The target is a cupin type-2 domain-containing protein from Opitutae.

Target sequence: MKISLLTWLTFSCLGAGLFAAETAKKPIMKSSVFDWNQLAVVATKTGERRQVFNGPTATLDNFSGHITTLRPGEIAHAPHRHPDEEMVIVKEGTLEVTINNEVRRAGTGSIFFYAPHDLHGMKNIGETNASYFVFRFVTAKTPPQN

Starting antibody Fv, with heavy (HC) and light (LC) chains each numbered sequentially: VH: EVQLQESGAELMKPGASVKISCKATGYTFTRYSIEWIKQRPGHSLEWIGEIVLLDGKLYYNEKVKGKVTFTADASSNTAYMQLSSLTSEDSAVYYCARMGYDDDYWGQGTTLTVSS VL: DIELTQSPATLSVTPGDSVSLSCRASQSIGSYLHWYQQKSHESPRLLIKYASILQSGIPSRFSGSGSGTDFTLSINSVETEDFGVYFCQQSEKYPLTFGGGTKLDIK

Predicted structure:
């Protein structure tokens, strides 16, 4: 299954700079399989992005998944915070993870979790590309944006 | 110490081709991308494109479609940009740069003058 | 392409003044905004990366702020060495783009 560019325009329910019509809702995500070879690759200065899914589920207000590939020495973003919880799974490479002033090294198979509003950042400290899965969750318990 | 050394100024006729070099020292050449940037007199900086030396991928600004070609020689730690079918609008200073998270490094610039 | 609009085009000040330079993106670029200084006949010099990260060797009177579409470079107590042209540059999306520049002139 291919997730189109339309998906990224309509997945943000709160705080987005661009809006589709308010009455249009994304369908509840069904049981699905997403093949690596069929995911669209968007090249960026820091590496690549692969959007997998982004939408509501039967029990989550939103569930998004993407894969980030970082070139050596690059960061995913400046350290930032957000209210949704986030889980990361490292597919390959060596990353330096910063969470609330603590720095840790992560490699292939590492799994980590950001609580709401954690200050977090990530850098590829290896000599090859690093790739990791990102999953973000929004529920009725998710705190306000600010 | 990281350093990018570009080739010297060029004076060219319209319709010719020129190849500008960017020799990198002080780091592992293939770990970082090389950017190419154009600056015409009285104009802002314009990104021409990038060669990703790790995997050889090339990214060109659509505005330079068919004008430029990037290559590199890992044995000499040198990146190249070839400009073809030169016109007076190609007269500019051309920079190579390594734009990473930690630090930026810029070549000294190569002045290209195309005169009829 | 993501357009970066810098304002003002020229800013004339006396050494010791504090100034703010604006950069506005045509669409959100998160924090992927960088600030350069260019003096006459020189290569650009990186000042600020990722909107707010001051680069090594750059005086602490420089600072950057903003995210999304609106960004500011601030210079507290401008010194004579600060005169030149300032460019913002985004790296969120290919092609990488630069703003038109703000010239900081002595009054």
């Amino acid at each position: 299954m291919k997730i189109s560019l339309l998906t990224w325009l309509t997945f943000s329910c709160l705080g987005a700079g661009l809006f589709a019509a308010e009455t249009a809702k994304k369908p509840i995500m069904k049981s699905s399989v997403f093949d690596w070879n069929q995911l669209a690759v968007v090249a960026t200065k820091t590496g690549e992005r692969r959007q997998v899914f982004n939408g509501p589920t039967a029990t989550l207000d939103n569930f998004s998944g993407h894969i980030t590939t970082l070139r050596p020495g690059e960061i995913a973003h400046a350290p930032h915070r957000h209210p949704d919880e986030e889980m990361v799974i490292v597919k390959e490479g060596t990353l330096e993870v910063t969470i609330n002033n603590e720095v840790r090294r992560a490699g292939t198979g590492s799994i980590f979790f950001y609580a709401p509003h954690d200050l977090h950042g990530m850098k590829n400290i290896g000599e090859t590309n690093a790739s990791y899965f990102v999953f973000r969750f929004v529920t009725a318990k998710t705190p306000p944006q600010n | 110490e990281v350093q990018l050394q570009e080739s010297g100024a060029e004076l060219m006729k319209p319709g010719a081709s020129v190849k500008i070099s960017c020799k990198a020292t002080g780091y592992t050449f293939t770990r970082y991308s090389i950017e190419w940037i154009k600056q015409r007199p009285g104009h802002s900086l314009e990104w021409i494109g990038e060669i990703v030396l790790l995997d050889g991928k090339l990214y060109y600004n659509e505005k330079v479609k068919g004008k430029v070609t990037f290559t590199a020689d890992a044995s000499s730690n040198t990146a190249y940009m070839q400009l073809s079918s030169l016109t007076s609008e190609d007269s500019a200073v051309y920079y190579c740069a390594r734009m990473g998270y930690d630090d930026d490094y810029w070549g000294q610039g190569t002045t290209l003058t195309v005169s009829s | 392409d993501i357009e970066l609009t810098q304002s003002p085009a020229t800013l004339s000040v006396t050494p010791g003044d504090s100034v703010s330079l604006s950069c506005r993106a045509s669409q959100s670029i998160g924090s992927y905004l960088h600030w350069y200084q260019q003096k006459s006949h020189e290569s650009p010099r990186l000042l600020i990366k990722y909107a707010s990260i001051l680069q090594s060797g750059i005086p602490s009177r420089f600072s950057g702020s903003g995210s999304g579409t609106d960004f500011t470079l601030s210079i507290n107590s401008v010194e004579t060495e600060d005169f030149g042209v300032y460019f913002c540059q985004q790296s969120e999306k290919y092609p990488l783009t630069f703003g038109g520049g703000t010239k900081l002139d002595i009054k």

All structures and effects on binding are computed, so they are plausible guesses rather than measurements.

## Trial 1

HC Tyr59 rests against target Ala43, LC Tyr50 against Ile75 and Ala78, and LC Ser91 against Lys45. What do HC Y59R, LC Y50N and LC S91K do together?

Prediction: They are expected to reduce affinity relative to the parent, the best design so far. No reliable pose emerges. Lost aromatic packing or a positive charge beside target Lys45 could be responsible.

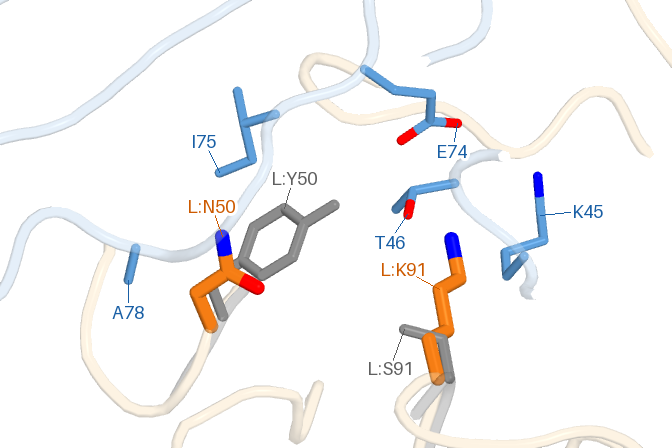
LC Y50N and S91K overlaid on the parent's pose, with old side chains gray, new ones orange, and target residues including Lys45, Ile75 and Ala78 blue. Each close-up shows one of several predicted models, with close polar atoms joined by dashes; some don't hold up in repeat predictions, and the text doesn't count them.

## Trial 2

HC Val52 touches target Arg71, HC Leu54 touches Pro72, and LC Glu92 forms a salt bridge with Arg49. How do HC V52I, HC L54V and LC E92D fare?

Prediction: Reduced affinity is expected, and the new contacts are uncertain. Each mutation preserves chemical character, so shape or reach may matter at one or more of these positions.

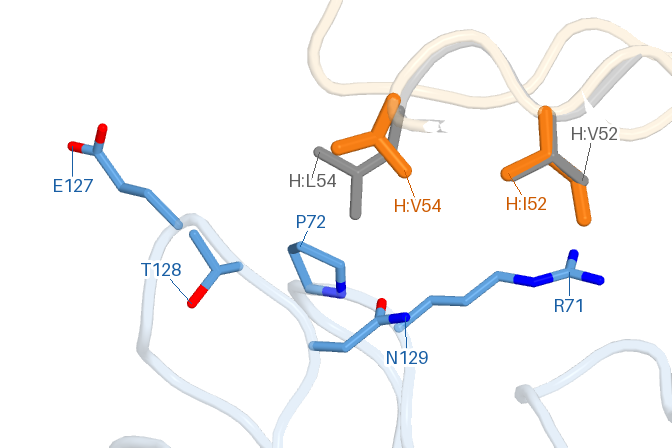
HC V52I and L54V overlaid on the parent's pose near target Arg71, Pro72 and Thr128.

## Trial 3

LC Tyr94 lies against target Ala43, Thr44 and Lys45, hydrogen bonding to the Thr44 backbone and to Arg71. What follows from LC Y94I?

Prediction: This mutation is expected to reduce affinity. The variant cannot be placed with confidence, but isoleucine has neither a flat ring nor a hydroxyl, so packing and hydrogen bonding probably both suffer.

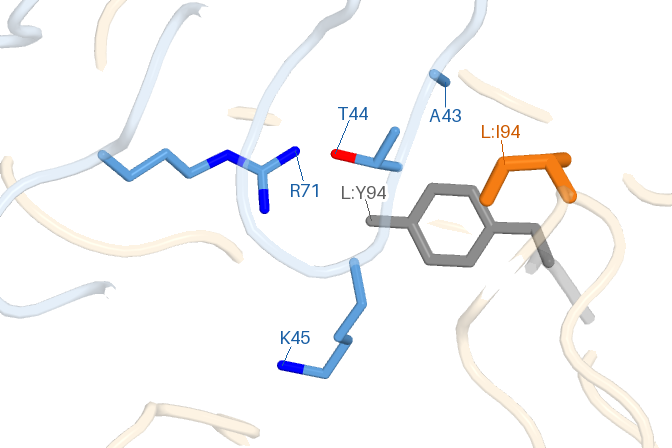
LC Y94I with target Ala43, Thr44, Lys45 and Arg71.

## Trial 4

LC Tyr32 contacts target Ala76 and His77 and hydrogen bonds to the Ala76 backbone. LC Tyr50 covers Ile75 and Ala78, while LC Tyr94 links the Ala43–Lys45 loop to Arg71. What if LC Y32Q, Y50R and Y94F are combined?

Prediction: The combination is expected to reduce affinity, with no dependable pose. Phenylalanine cannot make the side-chain hydrogen bonds of LC Tyr94, though either other mutation could contribute.

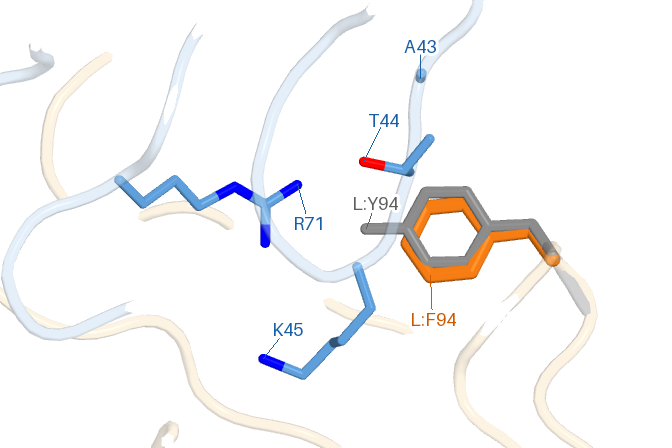
LC Y94F overlaid on the parent's pose near target Ala43, Thr44, Lys45 and Arg71.

## Trial 5

HC Lys57 forms a salt bridge with Glu48, on a target strand. What does HC K57Y do?

Prediction: Tyrosine here is expected to reduce affinity. Its placement is uncertain, but losing the charge pair is the likely cost.

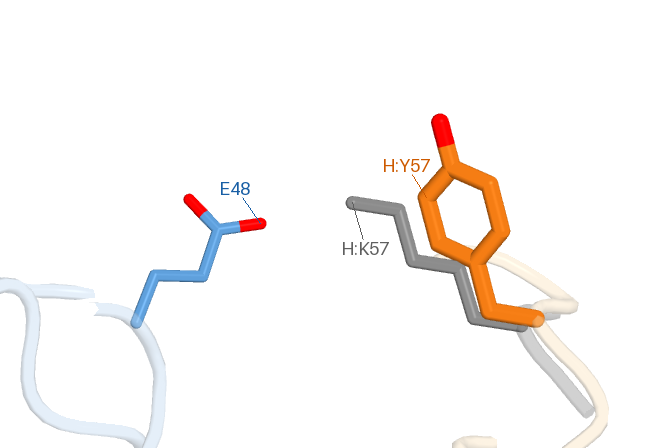
HC K57Y overlaid on the parent's pose beside target Glu48.

## Trial 6

HC Tyr59 contacts target Ala43, and HC Gly100 grazes Glu74. How does the design respond to HC Y59L and G100R?

Prediction: The pair is expected to reduce affinity and leaves the pose unresolved. Leucine may cover Ala43 less well, or arginine may crowd the binder's loop despite the acid nearby.

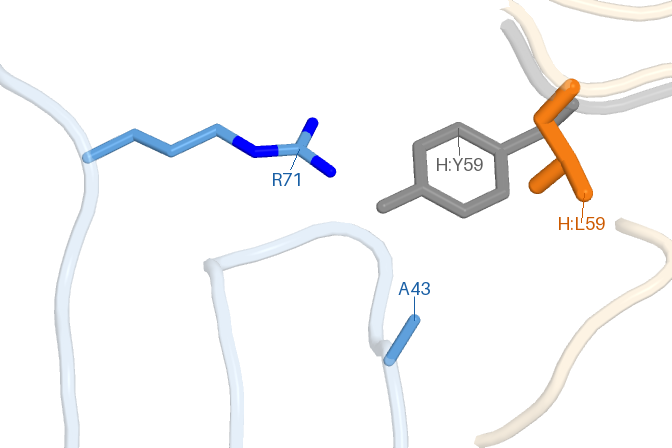
HC Y59L overlaid on the parent's pose near target Ala43 and Arg71.

## Trial 7

HC Ser33 brushes target Arg71, HC Tyr101 leans on Ile75, and LC Tyr94 holds the Ala43–Lys45 loop and Arg71. What comes of HC S33T, HC Y101T and LC Y94E?

Prediction: A reduction in affinity is expected. No trustworthy pose is found, but removing aromatic rings from both chains plausibly sacrifices packing.

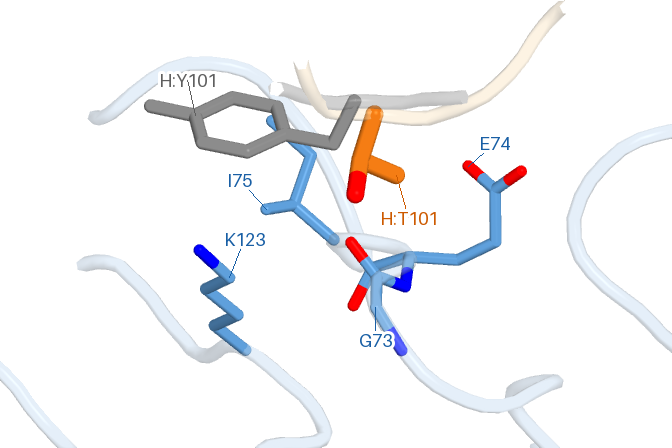
HC Y101T overlaid on the parent's pose near target Gly73, Glu74, Ile75 and Lys123.

## Trial 8

In CDR-H3, HC Gly100 skims target Glu74, HC Tyr101 meets Ile75, and HC Asp102 pairs with Lys123. What is the effect of HC G100R, Y101F and D102Q?

Prediction: These mutations are expected to reduce affinity, with the new contacts unclear. Removing an acid and adding a base may make the loop a poorer match for target Lys123.

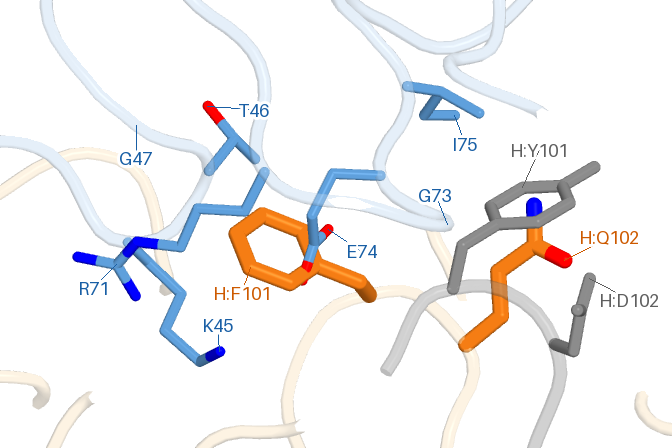
HC Y101F and D102Q overlaid on the parent's pose near target Lys45, Glu74 and Ile75.

## Trial 9

LC Ser91 sits against target Lys45. Does LC S91A make a difference?

Prediction: Alanine is expected to reduce affinity, so the starting design remains the parent. The pose is uncertain, but a hydroxyl may suit the surroundings of the charged lysine better than a bare methyl group.

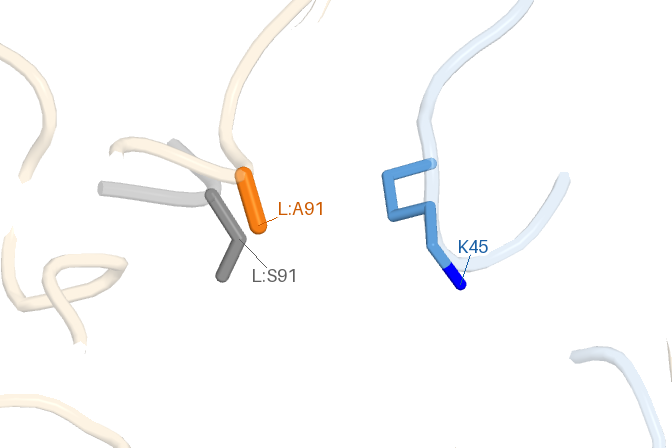
LC S91A beside target Lys45.

## Trial 10

LC Tyr32 packs against target Ala76 and His77 and hydrogen bonds to the Ala76 backbone. What happens with LC Y32S?

Prediction: It is expected to enhance affinity greatly, and this variant becomes the parent. Serine makes no consistent target contact, so its contacts do not explain the gain. Perhaps removing the ring lets the other loops settle better.

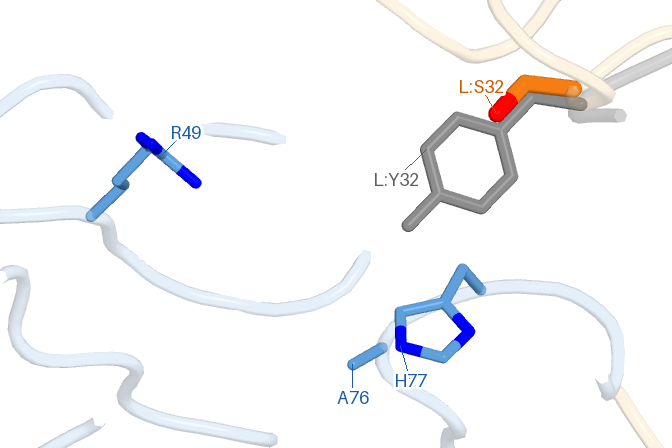
LC Y32S with target Arg49, Ala76 and His77.

## Trial 11

HC Ser33 now hydrogen bonds to target Arg71, which HC Val52 also touches, and LC Ser31 grazes Ala78. How do HC S33V, HC V52I and LC S31T compare?

Prediction: They are expected to reduce affinity sharply, and no reliable pose remains. Valine cannot make serine's hydrogen bond, and added bulk may crowd Arg71, but no single cause is isolated.

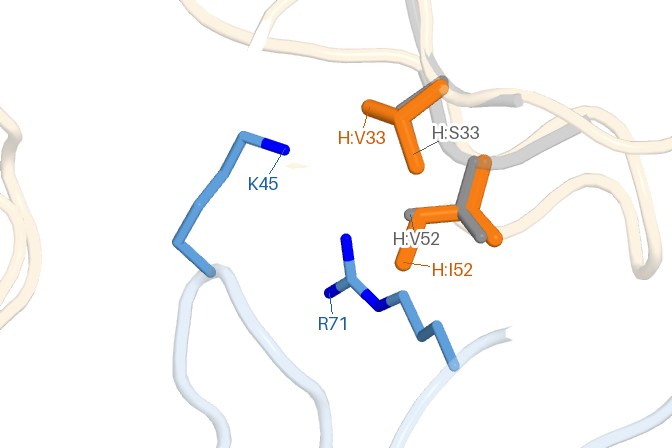
HC S33V and V52I overlaid on the parent's pose near target Lys45 and Arg71.

## Trial 12

HC Arg31 contacts target Pro72, forms a salt bridge with Glu127 and hydrogen bonds to the Gly126 backbone. The HC Met99 backbone hydrogen bonds to Lys45. What do HC R31K and M99T bring?

Prediction: Enhanced affinity is expected, and both are carried forward. HC Lys31 keeps the Pro72 and Glu127 contacts but loses Gly126, while HC Thr99 retains the backbone bond. The HC Tyr101 backbone gains a hydrogen bond to target Glu74, and HC Glu50 stops packing against Lys45. CDR-H3 may sit better, though neither mutation can be credited alone.

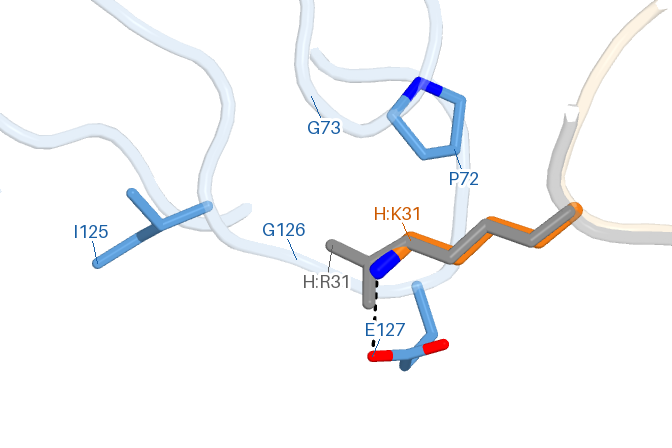
HC R31K with target Pro72, Gly126 and Glu127.

## Trial 13

LC Ser91 still touches target Lys45. What about LC S91T?

Prediction: Affinity is expected to stay about the same, and the parent is retained. Threonine also packs against Lys45, while HC Glu35 loses its packing there. Given the alanine result, a small side chain with a hydroxyl seems to suit this position.

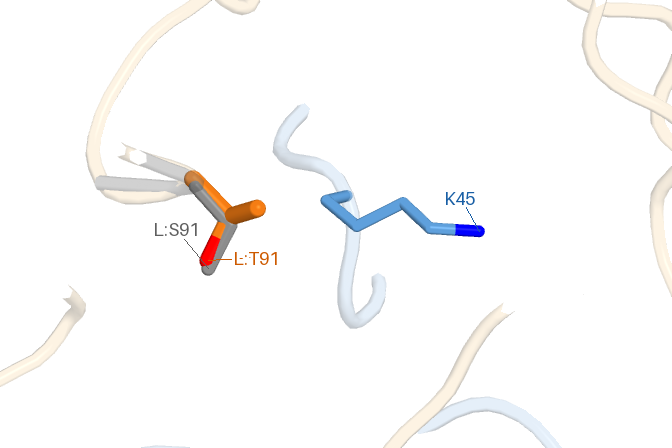
LC S91T beside target Lys45.

## Trial 14

LC Ser91 and Tyr94 both contact target Lys45, and the tyrosine also engages Ala43, Thr44 and Arg71. Where do LC S91K and Y94N lead?

Prediction: A large reduction in affinity is expected. The pose shifts, and neither new residue keeps a stable target contact. HC Ser33 loses its bond to Arg71, and HC Tyr101 its packing against Lys123. Losing the ring, adding a like charge near Lys45, or both probably unseat the binder.

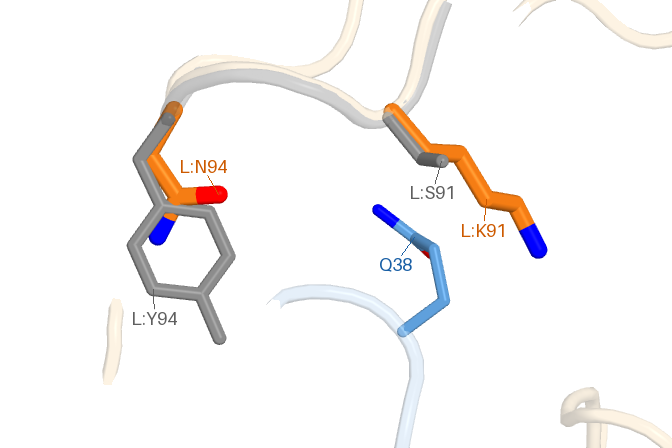
LC S91K and Y94N with target Gln38, the parent overlaid on the variant's pose.

## Trial 15

HC Thr99 hydrogen bonds to target Lys45 through its backbone. How does HC T99R fare?

Prediction: It is expected to leave affinity essentially unchanged, so threonine stays. The backbone bond persists. HC Glu50 regains packing against Lys45 as LC Ser91 loses it, and HC Ser33 loses its bond to Arg71. A main-chain contact probably tolerates varied side chains.

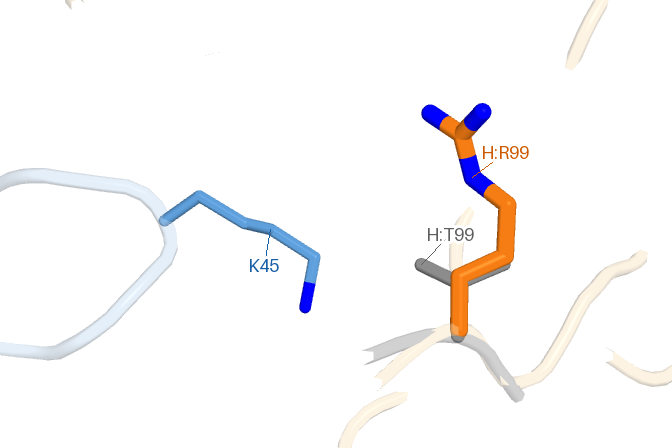
HC T99R beside target Lys45.

## Trial 16

HC Gly100 lightly touches target Lys45 and Glu74, LC Ile53 has no consistent contact, and LC Ser91 meets Lys45. What results from HC G100T, LC I53E and LC S91T?

Prediction: Together they are expected to enhance affinity, and all are kept. HC Thr100 packs against target Gly73 and Glu74, LC Glu53 brushes Ala78 and Pro79, and LC Thr91 stays on Lys45.

HC Tyr32 now reaches Pro72, and HC Thr99 adds a hydrogen bond to Lys45. The HC Tyr101 backbone bonds to the Gly73 backbone instead of Glu74, while HC Ser33 loses its bond to Arg71. A closer CDR-H3 fit is a plausible explanation, although G100T is never tested alone.

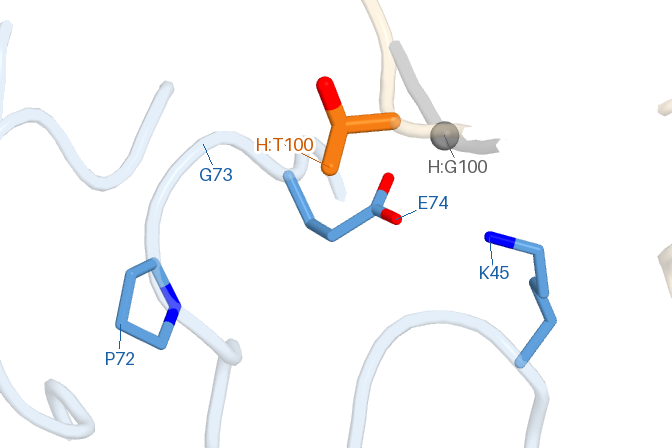
HC G100T with target Lys45, Pro72, Gly73 and Glu74.

## What the predictions favor

The best design carries HC R31K, M99T and G100T with LC Y32S, I53E and S91T. Its interface is modelled with confidence, and these mutations are expected to enhance affinity greatly over the start.

Final sequence: VH: EVQLQESGAELMKPGASVKISCKATGYTFTKYSIEWIKQRPGHSLEWIGEIVLLDGKLYYNEKVKGKVTFTADASSNTAYMQLSSLTSEDSAVYYCARTTYDDDYWGQGTTLTVSS VL: DIELTQSPATLSVTPGDSVSLSCRASQSIGSSLHWYQQKSHESPRLLIKYASELQSGIPSRFSGSGSGTDFTLSINSVETEDFGVYFCQQTEKYPLTFGGGTKLDIK

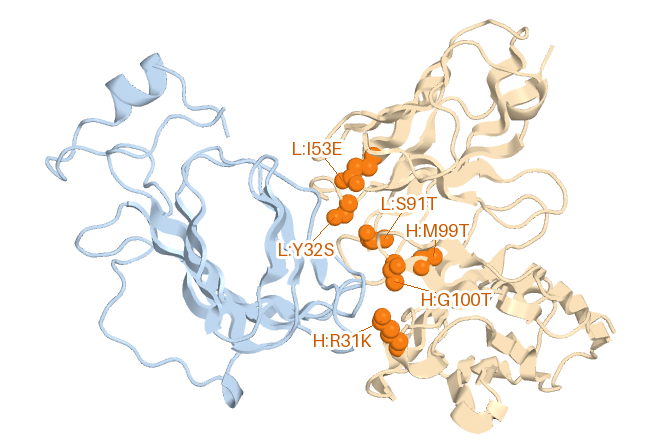
The whole final complex, with the target pale blue, the binder pale orange and side chains that differ from the start as orange spheres.

The predictions favor surrounding target Lys45 with an acid at HC 35, the HC 99 backbone, serine or threonine at LC 91, and leucine at LC 96. LC Tyr94 ties that target loop to Arg71 through its ring and hydroxyl. Complementary charges pair HC Lys31 with target Glu127, HC Glu50 with Arg71, HC Lys57 with Glu48, and HC Asp102 with Lys123.

Along the target's Arg71–Ala78 loop, the favored packing comes from aliphatic HC Val52 and Leu54, compact HC Thr100, and tyrosines at HC 32, HC 101 and LC 50. At LC 32, small serine is favored over tyrosine, even though it gives up contacts.

Single mutations argue against isoleucine at LC 94, alanine at LC 91 and tyrosine in place of HC Lys57. With less certainty, combined mutations argue against lysine at LC 91, arginine at HC 100 and extra bulk beside target Arg71.